The target is a bacterial DUF4926 domain-containing protein, with the sequence: MINQYDVVESLIDIPKENLYIGDKGTVVEDFDDNYCMVEFLQENSSIPKTVDPVPIMHKKNLKVVWKHNIKAIPK

The starting binder is an antibody Fv: VH: EVQLVESGGGLVQPGGSLRLSCAASGFIFSENGMNWVRQAPGKGLEWVGQIRAKPLNYTTHYAESVKGRFTISRDDSKNSLYLQMNSLKTEDTAVYYCARLTTSNKNKKSYWGQGTTVTVSS VL: DIVMTQTPLSLSVTPGQPASISCKSSQSLLNSEGHNLLNWVLQKPGQSPQRLIYEASKRSSGVPDRFSGSGSGTDFTLKISRVEAEDVGVYYCMQSLRLYTFGQGTKLEIK

This is the structural model for those sequences.
């Protein structure tokens, strides 16, 4: 399951976004079971590599590379 | 329950400075991006800026009306969000809210404090 | 910057009657996957704002189904099928495609 702040890898090319298979990004926003916003940065930079700075990606087109540990929220 | 409590508002002259604070509780503050939103008297809401969580390198963004004058910072160890306001103008007079605006939660709610009032006047 | 324009700026409605609020953005709010990143926010008297609608048409948790959102691209509508006394307040559209921008607000009153 892909969640906020996971590091993910694209499984598809979107050439008009300058996004290619293997590009890694961090999940910025997790919308639902199917979609999330992902930030893909230029190497060693805080500058987005994609035309849309935070493209929304279907989770089926992403692979988790690193899981962010989210601690339970106090009740 | 999620609570956000703003403080530090007051009366200041044009050209002056003021620092606002927001104390957060009831959620994991360090996991959440945070926003400042203001509301001038009798007017609507205006987004001021954001600071993102540590996994997104604490990057900040600002509305054009405040860029270069306002600085957002956070201290995750104190569960606190800050707004440093410099070169204040009369049009900066407003109630300032700290807010969680993300839809990265299951209930899709936004969370806001009660606000702190800043008055910029001679 | 994306400019959000609401109409009307105020609205007086008899209880039980419908209400409709329009929001227009200066740029399309469709993202690369075809989702409209438009929210509706309500500020009740003396209260902090709260989200009602996200992604143009989806209700936040606990929002009654008499609230519905519609529209795409640059033109969006919030409808209340039967206005109730508790619906009084100021309604804002808010885009979330590029940071955040609010409309001017629409004050809803009961007459």
């Amino acid at each position: 399951m892909i969640n906020q702040y996971d590091v993910v890898e694209s499984l598809i090319d979107i050439p008009k976004e300058n996004l290619y298979i293997g590009d890694k990004g961090t999940v910025v926003e997790d919308f639902d079971d199917n979609y999330c916003m992902v930030e893909f940065l230029q190497e060693n930079s805080s500058i987005p590599k994609t035309v849309d700075p935070v493209p929304i990606m279907h989770k089926k087109n992403l692979k988790v590379v690193w899981k962010h540990n989210i601690k339970a929220i106090p009740k | 329950e999620v609570q956000l409590v703003e403080s530090g508002g007051g009366l200041v002259q044009p050209g002056g400075s003021l620092r606002l604070s927001c104390a957060a509780s009831g959620f994991i503050f360090s996991e959440n991006g945070m926003n400042w939103v203001r509301q001038a008297p009798g007017k609507g809401l205006e987004w001021v800026g954001q600071i993102r969580a540590k996994p997104l390198n604490y990057t900040t963004h600002y509305a054009e009306s405040v860029k270069g004058r306002f600085t957002i910072s956070r201290d995750d160890s104190k569960n606190s969000l800050y707004l440093q306001m410099n070169s204040l103008k009369t049009e900066d007079t407003a109630v300032y809210y700290c807010a969680r605006l993300t839809t990265s939660n299951k209930n899709k709610k936004s969370y806001w404090g009660q606000g702190t009032t800043v008055t910029v006047s001679s | 910057d994306i400019v959000m324009t609401q109409t009307p700026l105020s609205l007086s409605v008899t209880p039980g009657q419908p209400a409709s609020i329009s929001c227009k953005s200066s740029q399309s709010l469709l993202n690369s996957e075809g989702h409209n990143l438009l929210n509706w926010v309500l500020q009740k008297p003396g209260q902090s704002p709260q989200r009602l609608i996200y992604e143009a048409s989806k209700r936040s948790s606990g929002v009654p189904d008499r609230f519905s959102g519609s529209g795409s691209g640059t033109d969006f509508t919030l409808k209340i099928s039967r206005v109730e006394a508790e619906d009084v307040g100021v309604y804002y559209c808010m885009q979330s495609l590029r940071l955040y921008t609010f409309g001017q607000g629409t004050k809803l009153e009961i007459k």

Residues are numbered sequentially along each chain, not by an antibody scheme. Binder residues carry the prefix VH or VL, and those without one belong to the target. All structures and binding outcomes described here come from computation, and none has been measured.

The site spans several target strands and their neighbouring loops. In the starting complex, VH Ala53, VH Pro55 and VH Leu56 of CDR-H2 gather around target Tyr5, and VH Arg52 forms a salt bridge with Glu39. CDR-H1 reaches Tyr5 and the C-terminal segment, while CDR-H3 hydrogen bonds to the stretch from Glu29 to Phe31. On the VL side, CDR-L1 lies against Phe31, Tyr35 and Ile56, and VL Arg98 pairs with Asp52. Each variant is built on and compared with the working design, the best one up to that point.

VL S32N alters a CDR-L1 serine that only grazes target Ile56. The edit is predicted to be advantageous and enters the working design. The asparagine has no consistent contact with the target in this structure, so the contacts leave the gain unexplained.

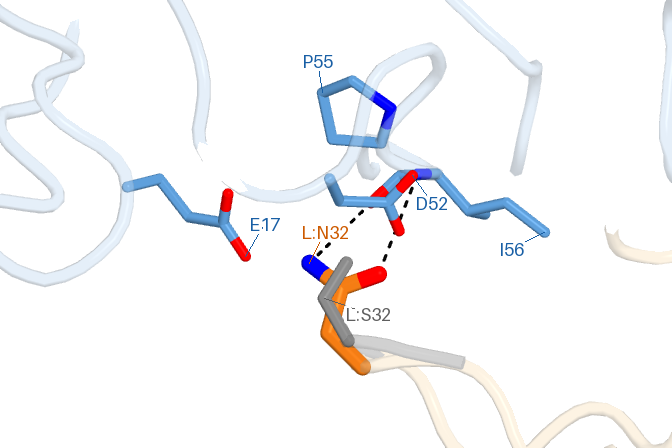
VL S32N, with the old side chain in gray, the new one in orange and target Glu17, Asp52, Pro55 and Ile56 in blue. Throughout, dashed lines are the polar contacts of just the one model drawn; only those that persist from model to model count as bonds in the text.

VL E33D shortens the adjacent glutamate, which rests against Tyr35 and Ile56. The predicted effect is negative, and the glutamate stays. Aspartate reaches only Tyr35, and hydrogen bonds from VH Thr102 to Glu29 and from VH Ser104 to the Asp30 backbone also disappear. Since the charge is unchanged, the shorter reach is the likely cause.

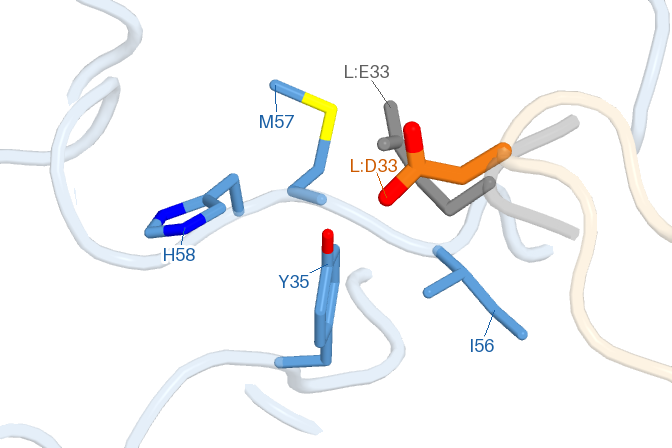
VL E33D with target Tyr35, Ile56, Met57 and His58.

VH G33L adds a branched side chain to a CDR-H1 glycine in marginal contact with Tyr5. The result is a large predicted loss, and the variant is set aside. Leucine merely brushes Tyr5 and Val28. VH Asn105 gains a backbone hydrogen bond with Phe31, but VH Glu31 loses its packing against His68, VL Glu33 leaves Ile56, and the salt bridge from VL Arg98 to Asp52 breaks. Such scattered changes suggest that the added bulk shifts the whole Fv.

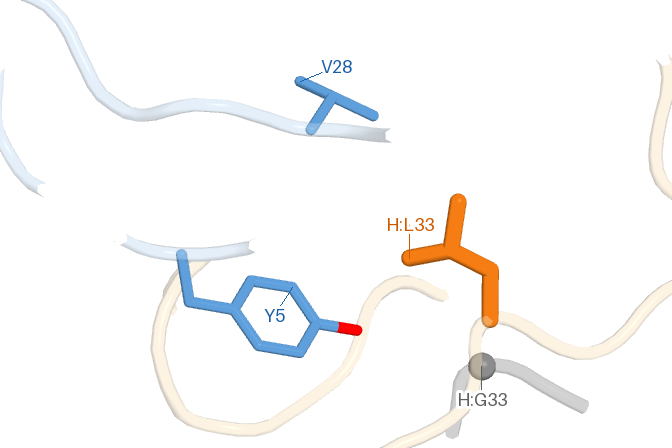
VH G33L with target Tyr5 and Val28.

VH L56V trims the CDR-H2 leucine that lies across Tyr5, Thr26 and Val28. It is expected to reduce affinity sharply and is not kept. No reliable binding arrangement emerges, so the new contacts cannot be described. Valine is shorter and branches closer to the backbone, and it probably cannot cover the same patch.

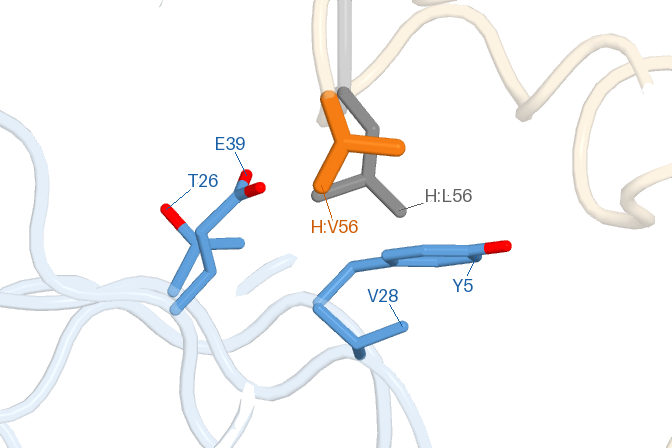
VH L56V with target Tyr5, Thr26, Val28 and Glu39.

VH A53G removes the methyl group that this CDR-H2 alanine sets against Tyr5. The edit is predicted to destabilize the complex severely, and alanine is retained. The placement of the Fv is again uncertain. Glycine may both leave a gap beside the aromatic ring and loosen the loop that surrounds it.

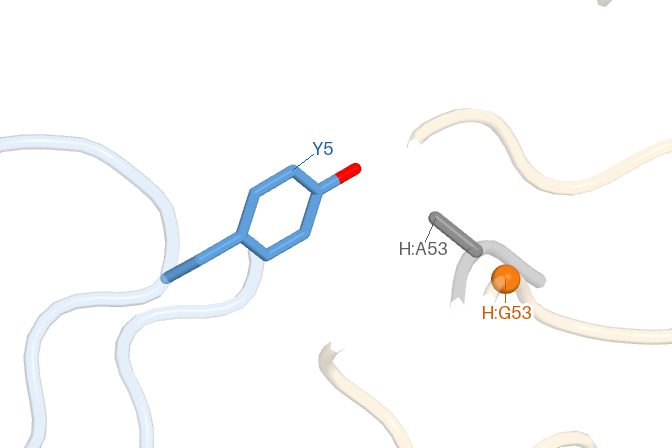
VH A53G with target Tyr5.

VL H35F exchanges a CDR-L1 histidine, which contacts target Tyr35, for a nonpolar ring. This brings a predicted gain, and the working design becomes VL S32N/H35F. Phenylalanine keeps the contact with Tyr35 and also meets Phe31 and Ile56. These target residues form a largely hydrophobic surface, which plausibly suits a phenyl ring better than the smaller, polar imidazole.

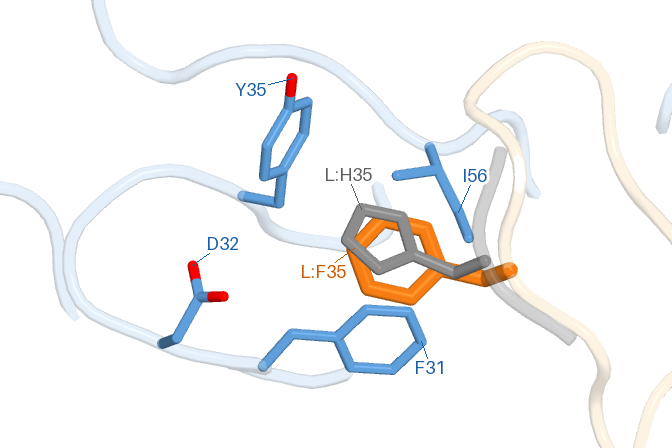
VL H35F with target Phe31, Asp32, Tyr35 and Ile56.

VH P55L puts leucine in place of the CDR-H2 proline that sits against Tyr5. It is predicted to be highly damaging, so proline remains. Leucine still contacts Tyr5 and extends to His68, and lost contacts therefore do not account for the outcome. The larger side chain may fit only at the cost of crowding or a strained loop.

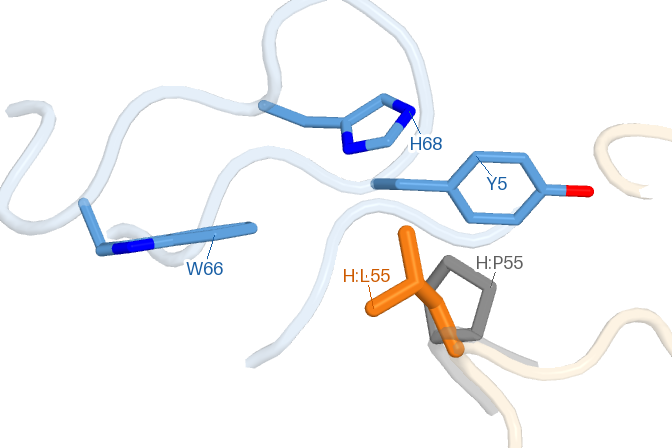
VH P55L with target Tyr5, Trp66 and His68.

VL G34R gives a long, basic side chain to a CDR-L1 glycine that has no regular target contact. The edit is expected to enhance affinity and is carried forward, giving VL S32N/G34R/H35F. Arginine hydrogen bonds to target Tyr35, VL Glu33 gives up its contact with that ring, and VH Thr103 settles against Met37. The benefit may come from having a side chain near Tyr35 or from restraining a flexible glycine position, and it need not rest on the hydrogen bond.

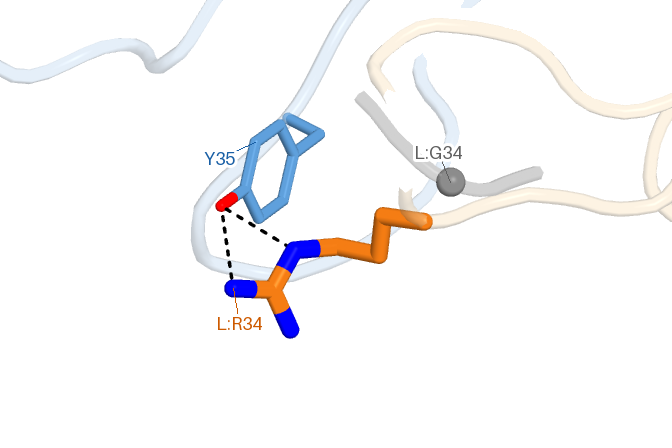
VL G34R with target Tyr35.

VH K109E reverses the charge of a CDR-H3 lysine that does not consistently touch the target. The edit is predicted to be tolerated but offers no advantage, and the working design is unchanged. Glutamate also stays out of the interface. Nearby VH Lys106 gains a salt bridge to Asp30 and packing against Asp30 and Phe31, apparently with little net benefit.

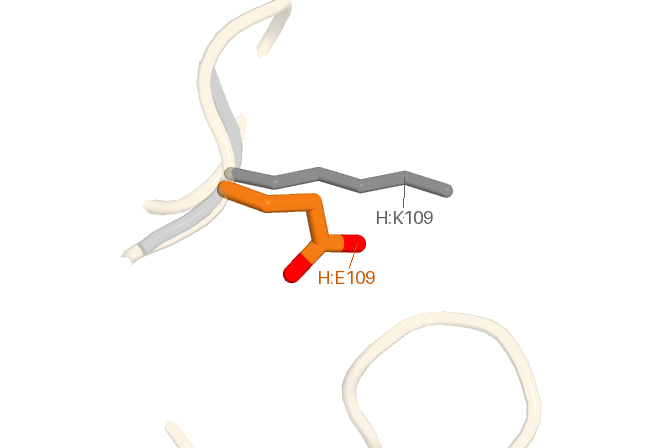
VH K109E, with no target residue near enough to be shown.

VH L56V is now made in the working design bearing the three VL edits, where the leucine still spans Tyr5, Thr26 and Val28. The predicted effect is strongly negative, and leucine is kept. Valine contacts Tyr5 and Thr26 but misses Val28. VL Arg34 also loses its hydrogen bond to Tyr35, and a new salt bridge from VH Lys106 to Asp30 does not compensate. Both tests of this edit fit the inference that the position needs the reach of leucine.

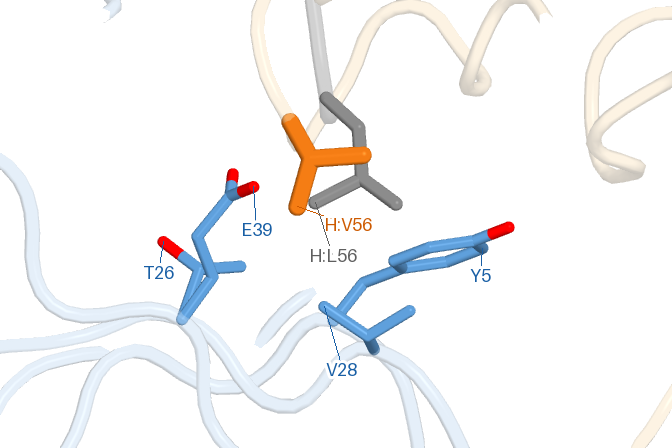
VH L56V in the updated working design, with target Tyr5, Thr26, Val28 and Glu39.

VL R34F replaces the arginine that hydrogen bonds to target Tyr35 with an aromatic residue. Predicted affinity is about the same, and arginine stays. Phenylalanine cannot form that bond and only skims Tyr35, while VH Ile28 picks up Pro74. The hydrogen bond thus seems dispensable, and the earlier gain may owe more to replacing glycine.

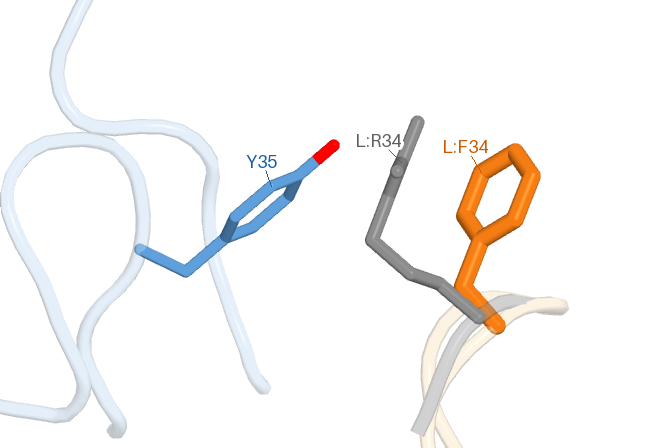
VL R34F with target Tyr35.

VL N31F places a phenyl ring where a CDR-L1 asparagine lies against Ile56. The variant is predicted to destabilize the complex and is dropped. The ring contacts both Met37 and Ile56, and VH Lys106 meets Asp30. However, VH Thr103 loses Met37, and VL Asn32 loses a hydrogen bond to the Ile56 backbone that it makes in the working design. The ring probably displaces useful neighbouring interactions as it makes its own.

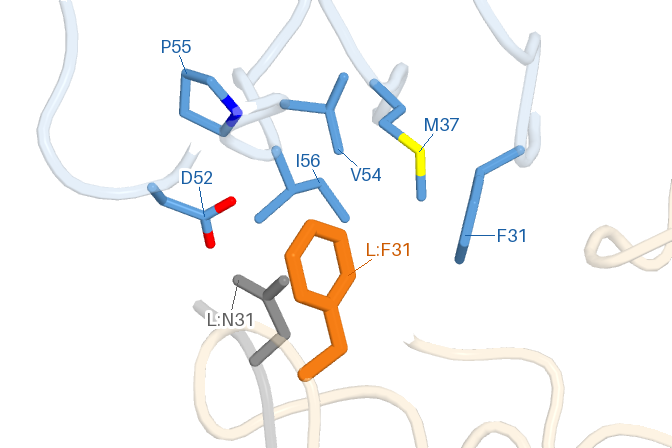
VL N31F with target Phe31, Met37, Asp52, Val54, Pro55 and Ile56.

VH P55G removes the proline ring that CDR-H2 presents to Tyr5. The predicted effect is neutral, leaving proline in the working design. Glycine makes only faint contact with Tyr5 and Thr26, while VH Ser104 gains packing against Glu29 and hydrogen bonds to the backbone of Asp30 and Phe31. Taken with the leucine variant, this suggests that the position accepts a smaller residue much more readily than a larger one.

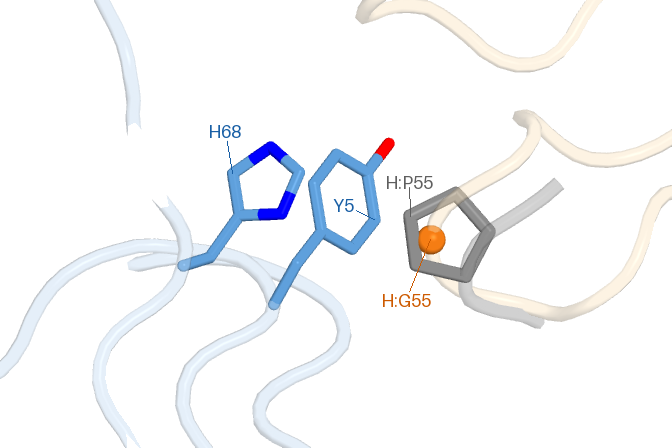
VH P55G with target Tyr5 and His68.

VH S104T adds a methyl group to a CDR-H3 serine that, in the working design, rests against Phe31. Neither a gain nor a loss is predicted, and serine is retained. Threonine preserves the Phe31 contact and uses its backbone to hydrogen bond to Glu29. The two small hydroxyl residues appear interchangeable here.

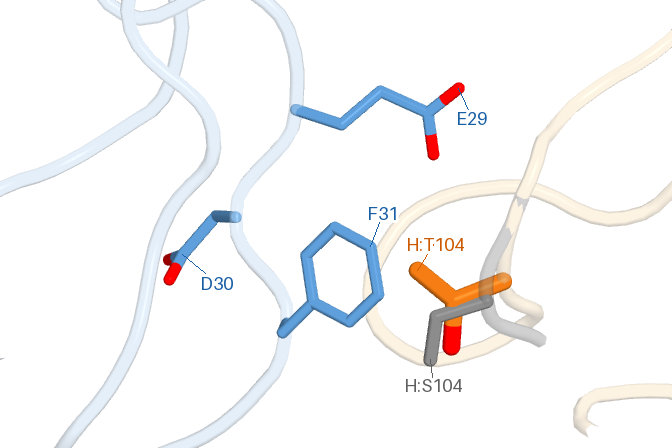
VH S104T with target Glu29, Asp30 and Phe31.

VH K108Y substitutes tyrosine for a CDR-H3 lysine that by now has just a glancing contact with Gln4. Affinity is expected to be essentially unchanged, and the edit is not adopted. Tyrosine finds no lasting partner on the target. VH Lys106 forms a salt bridge with Asp30 but also approaches the like charge of Lys59, and these effects may offset each other.

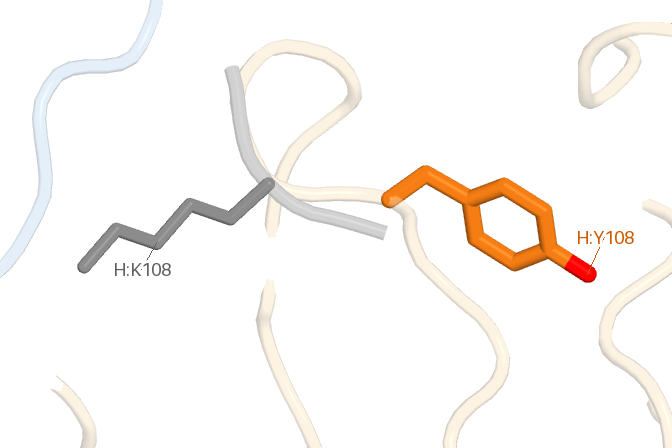
VH K108Y, with the previous binder superimposed on the new pose and no target residue near enough to be shown.

VH G26D introduces an acidic side chain at a CDR-H1 glycine with no stable target contact. It is predicted to be tolerated without benefit, so glycine stays. Aspartate lightly touches Ile73 and is probably too peripheral to matter. The salt bridge between VH Lys106 and Asp30 appears again, still with no accompanying gain.

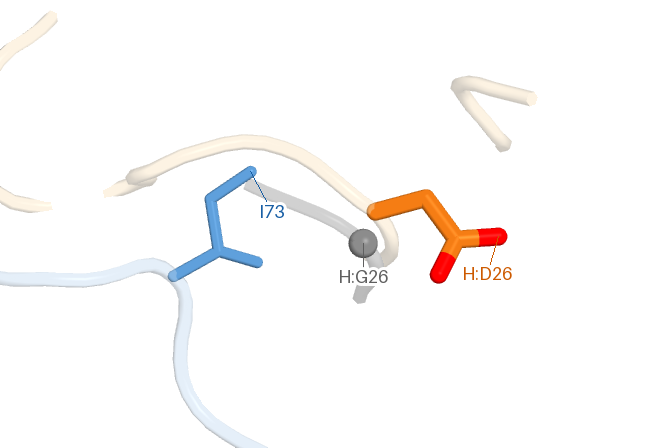
VH G26D with target Ile73.

VH S104M sets a long, nonpolar side chain in place of the serine next to Phe31. The outcome is a predicted loss, and the working design keeps serine. Methionine lies against Gln4, Glu29 and Asp30 instead of Phe31. Elsewhere, VH Ile28 gains Lys71 and VH Thr103 parts from Met37. Unlike serine or threonine, methionine may be too long and too hydrophobic for this polar, acidic stretch.

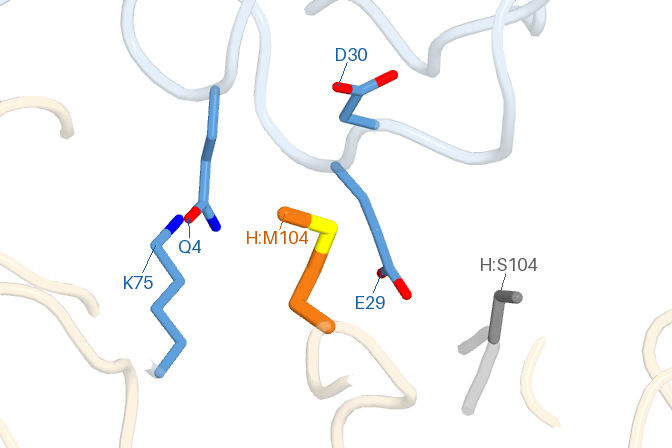
VH S104M, with the previous binder superimposed on the new pose, beside target Gln4, Glu29, Asp30 and Lys75.

The best design overall is VL S32N/G34R/H35F, which shows a large predicted gain over the start and has a confidently modelled interface. Its sequence is: VH: EVQLVESGGGLVQPGGSLRLSCAASGFIFSENGMNWVRQAPGKGLEWVGQIRAKPLNYTTHYAESVKGRFTISRDDSKNSLYLQMNSLKTEDTAVYYCARLTTSNKNKKSYWGQGTTVTVSS VL: DIVMTQTPLSLSVTPGQPASISCKSSQSLLNNERFNLLNWVLQKPGQSPQRLIYEASKRSSGVPDRFSGSGSGTDFTLKISRVEAEDVGVYYCMQSLRLYTFGQGTKLEIK

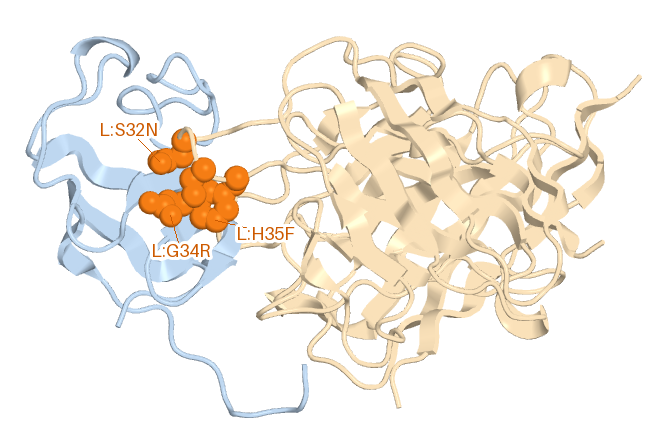
The whole final complex, with the target in pale blue, the binder in pale orange and the side chains of VL S32N/G34R/H35F as orange spheres.

The predictions favor a binder that fits closely over two patches of this target. The first, formed by Tyr5, Thr26 and Val28, prefers the reach of VH Leu56 and the methyl group of VH Ala53, with a compact proline or glycine at VH 55 and glycine rather than leucine at VH 33. Around it, VH Arg52 pairs with Glu39 and VH Glu31 hydrogen bonds to Tyr5 and His68, although neither is tested by an edit.

The second patch, formed by Phe31, Tyr35 and Ile56, faces CDR-L1, where all the retained edits lie. Here the predictions favor a hydrophobic ring at VL 35, arginine or phenylalanine over glycine at VL 34, glutamate over aspartate at VL 33, and asparagine at VL 31 and VL 32. Between the patches, VH Thr103 contacts Glu29 and Met37, and VH 104 suits a small hydroxyl residue. The edits at VH 26, VH 108 and VH 109 make little predicted difference.

The changes to avoid are shortening the side chains at VH 53, VH 56 or VL 33, and placing bulky hydrophobic ones at VH 33, VH 55, VH 104 or VL 31. Those larger residues reach new parts of the target, yet each is expected to reduce affinity.